# A nanobody interface with UPF0225 protein Asuc_0343

Target, Asuc_0343 from Actinobacillus succinogenes: MTALCPCQSGLDYADCCEPFHSFKTCPQTAEQLMRSRYCAYVLKNIDYVIQTTVPGQQAQLDKTLLQDWANDTSWTGLQIVRHQPAVSKIHSKVEFNAFFKVNDEKQTHNENSLFVKIDGRWYFVDSTVELPNQKHPCLCGSGKKFKHCCGAYL

Starting nanobody: EVQLVESGGGLVQPGRSLTLSCAASGFTYRVPEIGWYRQAPGKQRELVAAIEGEEITYADSVKGRFTISRDNAKNSIYLQMNSLRPEDTALYYCARKVLLEIGSFFVWGQGTQVTVSS

This is the structural model for those sequences.
């Protein structure tokens, strides 16, 4: 495949996100994971988006809604603003701008996303769905209270 | 499945009042903005009233006459429309802005018709 990767890395898709989407390898950093998830949305691969979200949150995701949204959205770019690779031993943050069009008007979505490492793999922590109460077990399965784990970095 | 269902529209005389209701269901995502929009025949859809966080916005044409409110327990928003005028005649839509990881979009109801005439 000779096409440039939609993730805006400057690499061909085959040398960038395709190995992640095919589960041949896994992202080694939260930034790689973020780029691969953006790329998955552009390519309408919602299964990858779901599978790379913290397992404890996956049942809350509405696959049909995400698929319809991906089908109807024209993303036009991604810019990594800041990557904090180690806000804890298992947490990383990536701030980015995602560019898209609504009715031919450019829109920008800025987010500073949290990622957590679970059993050696990075996962996106989705703050757009219901989160645990502060004193309840963390959504990542660590056994810590949410406020002392993922919740501390949201 | 996310749904917005409007009700309360009808035919009324000028100067009268109506209350529109919108019930939401199936939303598991963060919704930073909720509101009412309207579209008269041959015109573009326009904002009537919106709630974003604790801030409320009204179109200039309805300020002082319309009031938006919300009931979180019923997952509903309302539009109290007083001193109705013929120019308020339109299809009124409830809308919710859904925020997602790399963007946002609006979910719309099917609309409820309000007709103000003698």
């Amino acid at each position: 495949m000779t096409a440039l990767c939609p993730c805006q890395s400057g690499l061909d898709y085959a040398d960038c996100c395709e190995p992640f989407h095919s589960f041949k390898t896994c992202p080694q950093t939260a930034e790689q994971l973020m780029r691969s998830r953006y790329c998955a949305y552009v390519l309408k691969n919602i299964d990858y988006v779901i599978q790379t979200t913290v397992p404890g949150q996956q049942a809350q995701l509405d696959k049909t809604l995400l698929q319809d949204w991906a089908n109807d959205t024209s993303w036009t770019g991604l810019q990594i603003v800041r990557h904090q690779p180690a806000v804890s031993k298992i947490h990383s943050k990536v701030e980015f701008n995602a560019f898209f069009k609504v009715n031919d008007e450019k829109q920008t979505h800025n987010e500073n996303s949290l990622f957590v490492k679970i059993d050696g793999r990075w996962y996106f922590v989705d703050s757009t769905v219901e989160l645990p109460n502060q004193k309840h077990p963390c959504l990542c399965g660590s056994g810590k209270k949410f406020k002392h784990c993922c919740g501390a970095y949201l | 499945e996310v749904q917005l269902v409007e009700s309360g529209g009808g035919l009324v005389q000028p100067g009268r009042s109506l209350t529109l209701s919108c019930a939401a269901s199936g939303f598991t995502y963060r919704v930073p903005e909720i509101g009412w929009y309207r579209q008269a025949p041959g015109k573009q859809r326009e904002l009537v009233a919106a709630i974003e966080g604790e801030e409320i916005t009204y179109a200039d044409s309805v300020k002082g006459r319309f009031t938006i409110s919300r009931d979180n327990a019923k997952n509903s928003i309302y539009l109290q429309m007083n001193s109705l005028r013929p120019e308020d005649t339109a299809l009124y839509y409830c809308a919710r802005k859904v925020l997602l990881e790399i963007g946002s979009f609006f979910v719309w109801g099917q609309g409820t018709q309000v007709t103000v005439s003698s």

Numbering is sequential along each chain, with no antibody scheme applied. All structures and outcomes here are predicted by a model, and none is measured.

The site combines target helices bearing Arg37, Tyr38, Tyr41, Leu65, Trp69 and Asp72 with strand residues Phe96, His109 and Phe124 and loop residues Trp75 and Thr128. The binder's CDR3 reaches across the helices and strands, while CDR1 lies against target Asp62 and Thr128. Each trial is compared with the parent sequence, the best design up to that point. Substitutions are always in the binder and carry forward only where stated.

## CDR3 around target Arg37 and Tyr41, and the CDR1 flank

Trial 1, E101F, comes out far behind in the prediction. Binder Glu101 forms a salt bridge with target Arg37 and a hydrogen bond with Tyr41. A phenyl ring can supply neither, which may explain the result, although the variant cannot be placed reliably on the target.

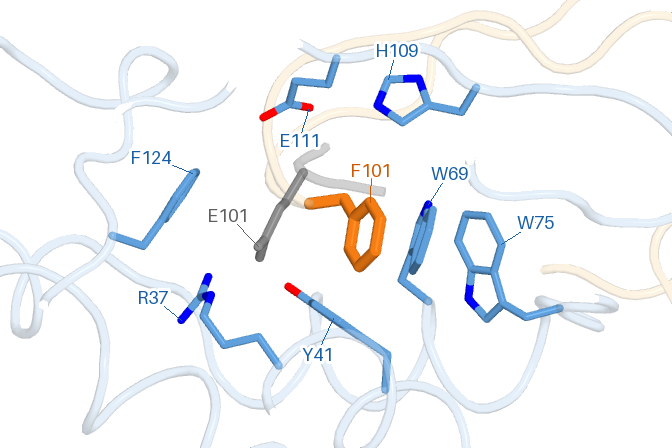
E101F near target Arg37, Tyr41 and Phe124, with the old side chain gray, the new one orange and target residues blue. Here and below, any dashes link polar atoms that lie close in one sampled model; only those that persist from model to model count as bonds in the text.

Trial 2, E101S+F105W, is predicted to be about level with the parent sequence. Serine keeps the hydrogen bond to target Tyr41 but gives up the salt bridge. Tryptophan covers target Leu65 and Trp69 and extends to Asp68, so a loss and a gain may cancel.

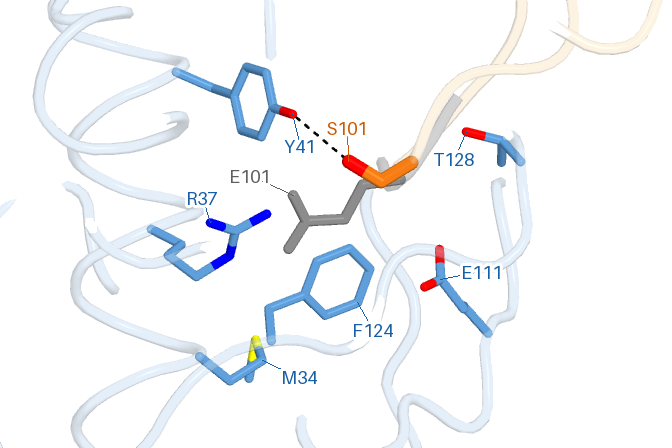
E101S beside target Arg37, Tyr41 and Phe124.

Trial 3, T28N+R30H, leaves predicted binding essentially unchanged. Asparagine adds hydrogen bonds to the backbone of target Gln60 and Glu130. Histidine preserves the main-chain bond to target Thr128 but loses arginine's packing there.

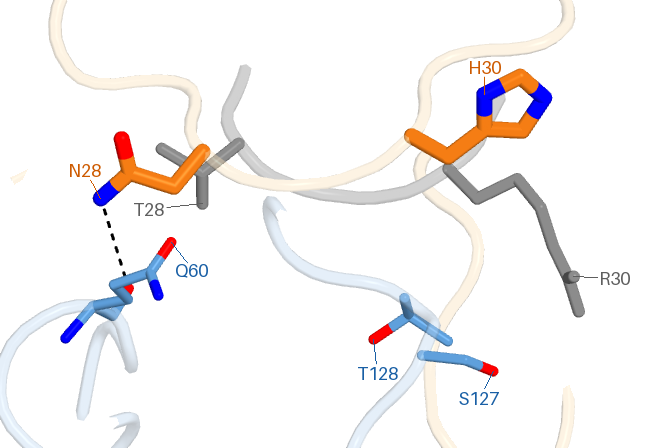
T28N+R30H with target Gln60, Ser127 and Thr128.

Trial 4, T28L+I102F+G103H, gives a poorer predicted binder. In the parent sequence, binder Ile102 nestles among target Tyr38, Tyr41, Trp69, Trp75 and Phe96. Rings at 102 and 103 may crowd this area, but there is no dependable model of the complex to check.

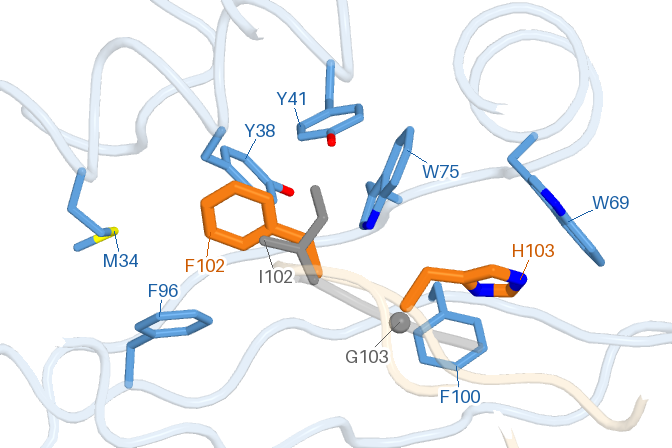
I102F+G103H among target Tyr41, Trp69, Trp75 and Phe100.

In trial 5, E101S alone probably comes out behind in the prediction. Serine again reaches target Tyr41 and Phe124 without pairing with Arg37. Comparison with trial 1 suggests that a small polar group replaces the acid better than an aromatic ring does, though perhaps incompletely.

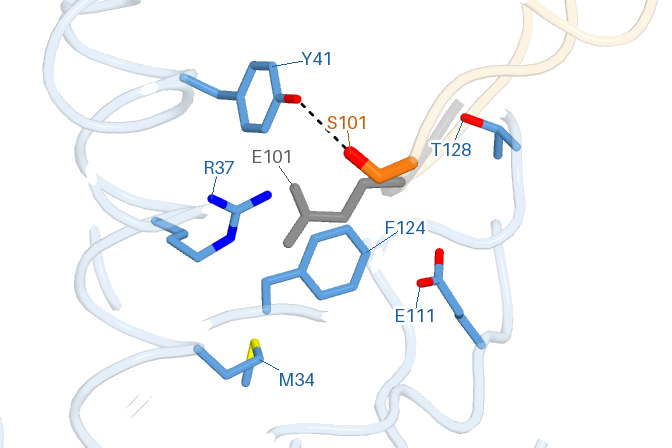
E101S near target Arg37, Tyr41 and Glu111.

Trial 6, L99Q, is expected to bind about as well as the parent sequence. Leucine rests against target His109, whereas glutamine only grazes His109 and Thr128. That hydrophobic contact appears to contribute little.

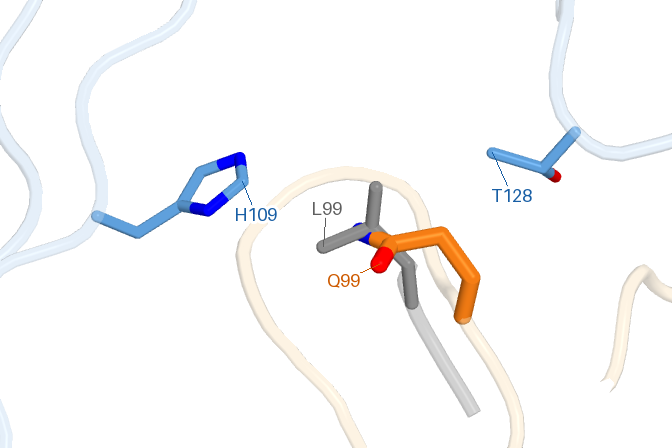
L99Q beside target His109 and Thr128.

Trial 7, V98L+E101D+F105H, also comes out level in the prediction. The shorter aspartate still engages target Arg37 and Tyr41, although it lies near the similarly charged Glu111. Histidine retains target Trp69 but loses Leu65, which the new leucine merely brushes. In this combination, either acid seems workable at 101.

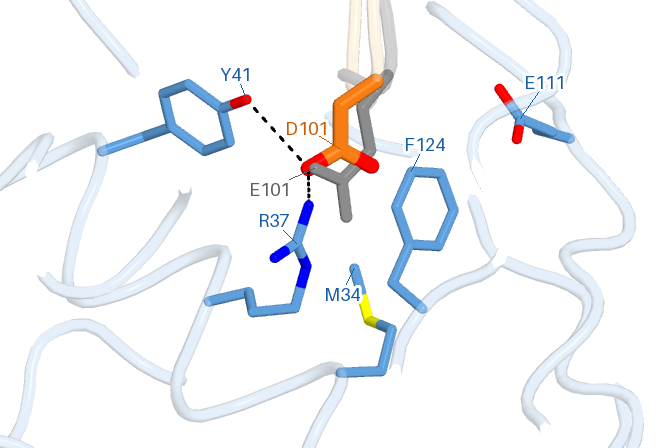
E101D with target Arg37, Tyr41 and Glu111.

Trial 8, Y29L+L100V+E101L, is expected to be a much weaker binder. No trustworthy arrangement emerges, so only the old contacts offer clues. The leucines cannot reproduce binder Tyr29's hydrogen bond to the backbone of target Asp62 or binder Glu101's salt bridge, and valine shortens a side chain that meets target Leu66 and Trp69. Any of these could contribute.

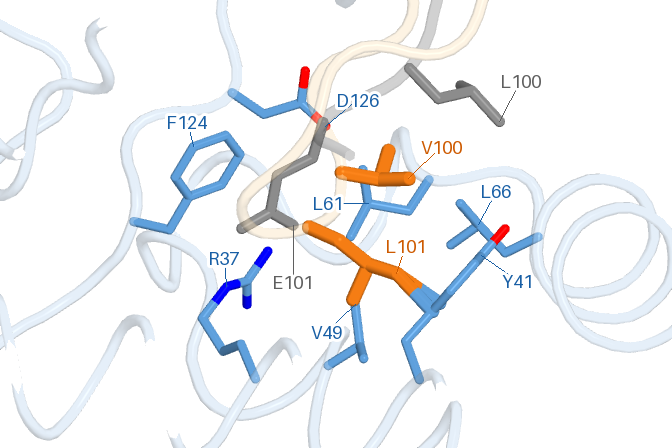
L100V+E101L near target Arg37, Tyr41 and Leu66.

## CDR3 along the target's Trp69 helix and aromatic pocket

Trial 9, I34M+I102T+F105Q, makes little difference to predicted binding. Threonine trades much of isoleucine's aromatic packing for a hydrogen bond to target Trp69, and glutamine trades target Leu65 for a hydrogen bond to Asp72. Polar gains plausibly offset the lost packing. Binder position 34 has no lasting contact either way.

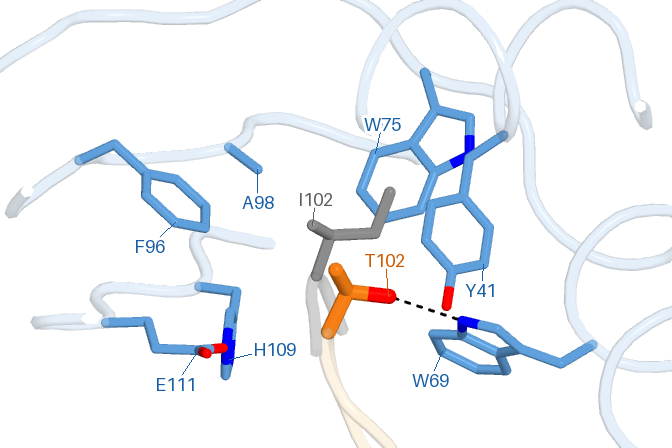
I102T among target Trp69, Trp75 and His109.

Trial 10, F105Y, comes out far ahead in the prediction and becomes the parent sequence. The ring still lies on target Leu65 and Trp69, now also touches Asp68 and Asp72, and gains a hydrogen bond to Asp72. Tyrosine differs only by a hydroxyl, so the likely benefit is a donor for that carboxylate at no cost in aromatic packing.

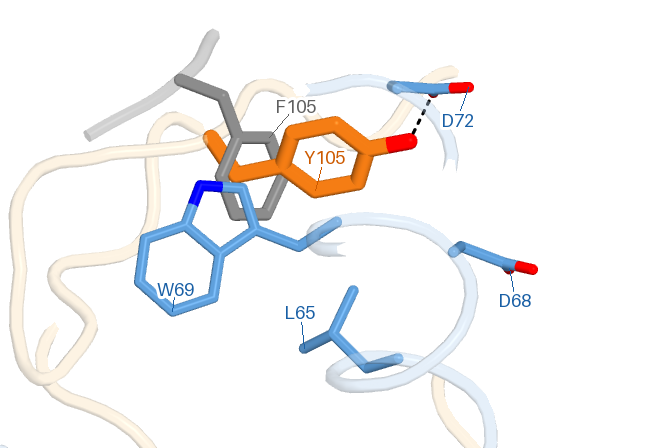
F105Y against target Leu65, Asp68, Trp69 and Asp72.

Trial 11, E33L+I102V+Y105H, yields a far poorer predicted binder. Its placement is too uncertain to describe new contacts. Losing the tyrosine that bonds to target Asp72 is a plausible cause, but the smaller pocket residue at 102 and the change at binder Glu33, which has no regular target partner, cannot be excluded.

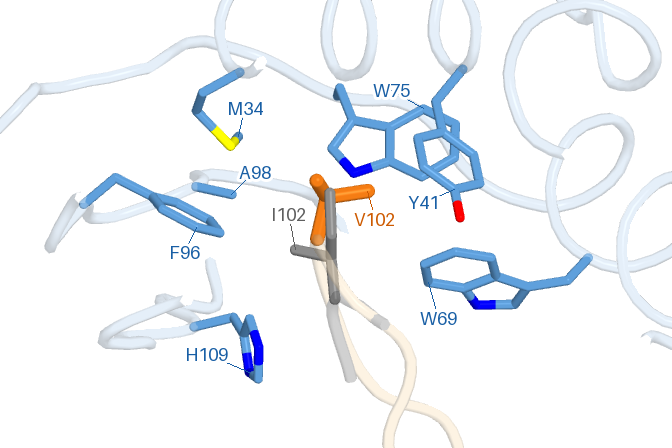
I102V near target Tyr41, Trp69, Trp75 and Phe96.

Trial 12, P32S+L99N+I102V, is a better predicted binder, and all three substitutions carry forward. Relative to isoleucine in the current parent sequence, valine leaves target His109, picks up Tyr38 and Phe96, and bonds through its backbone to Trp75. The backbones of binder Leu100 and Ser104 gain bonds to target His109 and Trp69, respectively. Binder Asn99 only skims the target, and Ser32 makes no stable contact. The loop may be better seated, but no single substitution can take the credit.

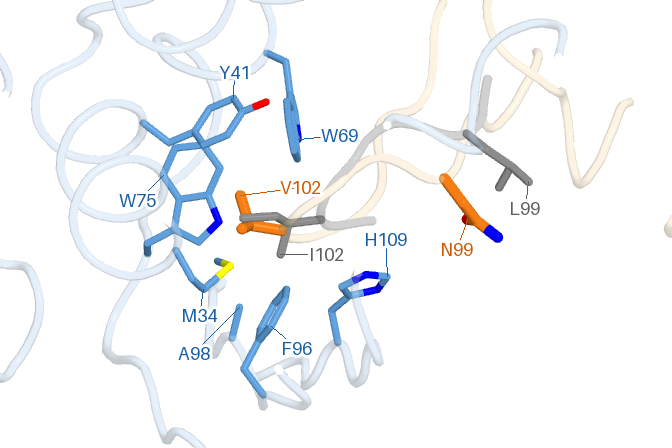
L99N+I102V with target Tyr41, Trp75, Phe96 and His109.

With L100I+G103S+S104G, trial 13 falls far behind in the prediction. Isoleucine adds packing on target Leu65 and Leu66, and the new serine bonds to Trp69. However, backbone bonds from binder positions 100 and 101 to target His109 disappear, as does the one from 104 to Trp69. Loop geometry may matter more than the added side-chain contacts.

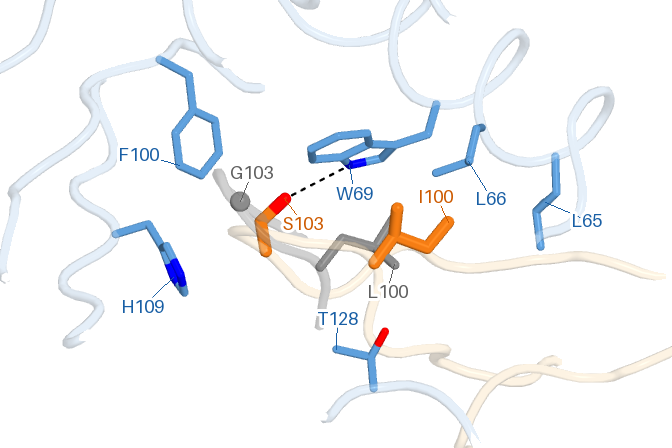
L100I+G103S beside target Leu65, Leu66, Trp69 and Phe100.

Trial 14, N99L+V102I+Y105H, is expected to be a far weaker binder. Histidine covers the same helix residues as tyrosine but lacks its hydrogen bond to target Asp72. With positions 99 and 102 reverted, the variant also lacks the backbone bonds gained in trial 12. Both losses may count.

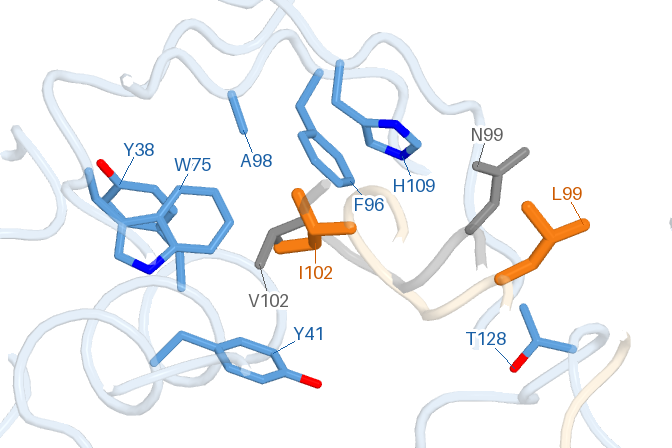
N99L+V102I near target Tyr41, Trp75, His109 and Thr128.

Trial 15, E101S+V102M+Y105E, comes out behind in the prediction. Serine loses the links to target Arg37 and Tyr41, bonding to Glu111 instead, while methionine keeps most of the aromatic pocket. Glutamate at 105 puts a negative charge beside target Asp72, probably exchanging a hydrogen bond for repulsion.

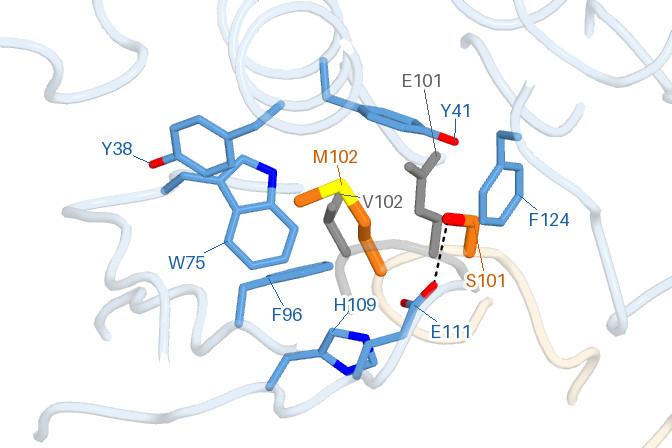
E101S+V102M among target Tyr41, Trp75, Glu111 and Phe124.

## The surface around target Leu65 and Trp69

Trial 16, L100F, is a comparable predicted binder. Phenylalanine keeps leucine's contact with target Trp69 and its backbone bond to His109, and spreads onto Leu65 and Leu66. Meanwhile, binder Glu101 loses its hydrogen bond to target Tyr41, which may offset the extra hydrophobic coverage.

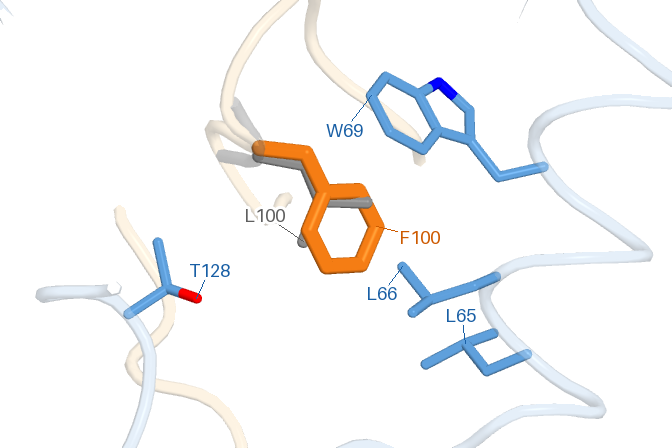
L100F against target Leu65, Leu66 and Trp69.

Trial 17, E54G+V98L, is expected to be a stronger binder and becomes the parent sequence. Leucine, longer than valine, reaches target Leu65 and plausibly extends the hydrophobic patch. Binder position 54, in CDR2, has no persistent contact before or after, so contacts cannot explain any part it plays. Neither substitution is tested alone.

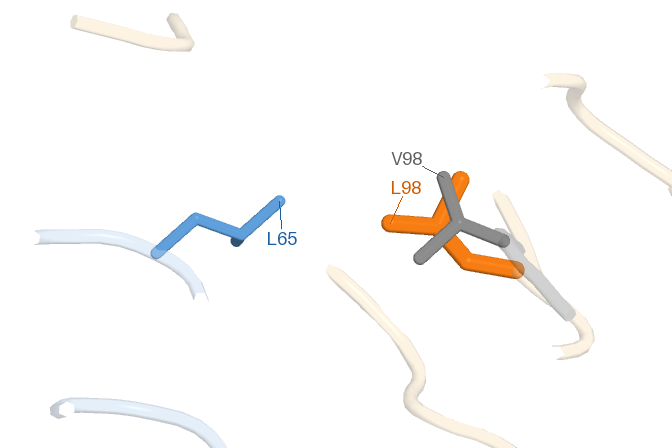
V98L beside target Leu65.

Trial 18, L100F+V102I+Y105W, is a much poorer predicted binder. Isoleucine and tryptophan retain their predecessors' partners, including the hydrogen bond to target Asp72. Phenylalanine gains packing but loses the backbone bond to target His109. The contacts do not readily explain so large a drop, though enlarging three nearby side chains together may strain the fit.

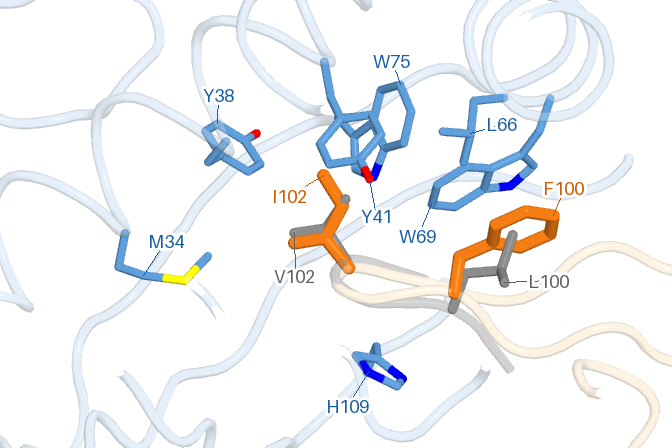
L100F+V102I with target Tyr41, Leu66, Trp69 and His109.

In trial 19, G103T comes out far behind in the prediction. Threonine presses on target Trp69 and Phe100, which glycine scarcely meets, while binder Tyr29 loses packing on target Asp62 and Leu66. The position may need glycine's small size or backbone freedom, consistent with the histidine and serine variants in trials 4 and 13.

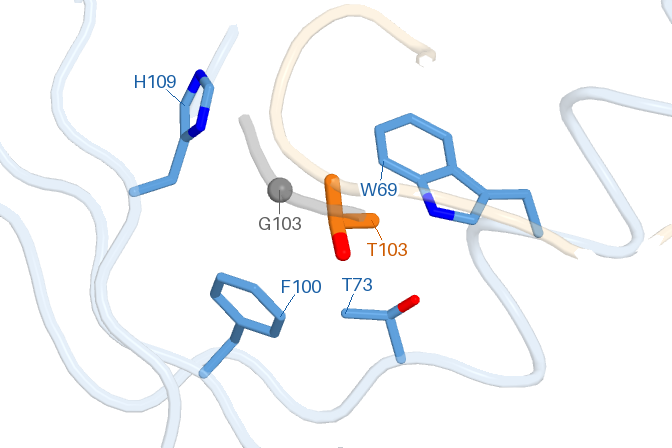
G103T near target Trp69, Thr73, Phe100 and His109.

## The whole interface

The best design is that of trial 17, which carries P32S+E54G+V98L+L99N+I102V+F105Y. It is a far better predicted binder than the starting nanobody, and its interface is modelled with confidence.

Final sequence: EVQLVESGGGLVQPGRSLTLSCAASGFTYRVSEIGWYRQAPGKQRELVAAIEGGEITYADSVKGRFTISRDNAKNSIYLQMNSLRPEDTALYYCARKLNLEVGSYFVWGQGTQVTVSS

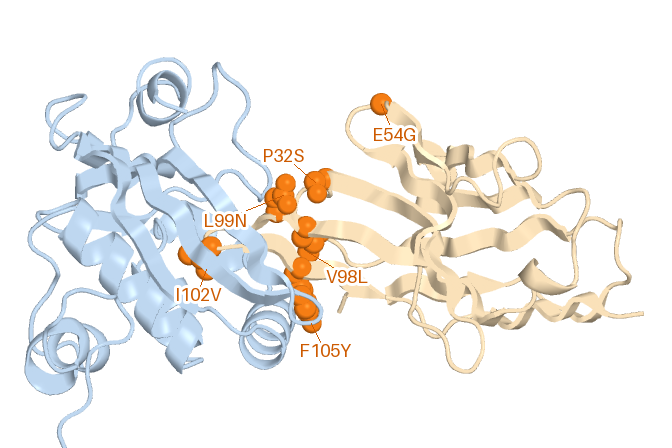
The final complex, with the target pale blue, the binder pale orange and side chains that differ from the start as orange spheres.

The predictions favor an interface carried by CDR3. The clearest gain is tyrosine at binder position 105, lying along the target helix and bonding to Asp72. Position 101 suits an acid that pairs with target Arg37 and Tyr41. A compact hydrophobic residue at 102 fits the aromatic pocket, and leucine at 98 reaches target Leu65, although both Val102 and Leu98 are supported only in combinations. Glycine is favored at 103, as is a loop shape that keeps the backbone bonds to target His109, Trp69 and Trp75. In CDR1, Tyr29 supplies broad contact, while positions 28 and 30 appear tolerant of some change.

The predictions argue against a hydrophobic residue at 101, added bulk at 103 and, less directly, an acid at 105 or several enlarged CDR3 side chains at once. Extra contact alone does not reliably improve predicted binding, particularly when it displaces the loop's existing hydrogen bonds.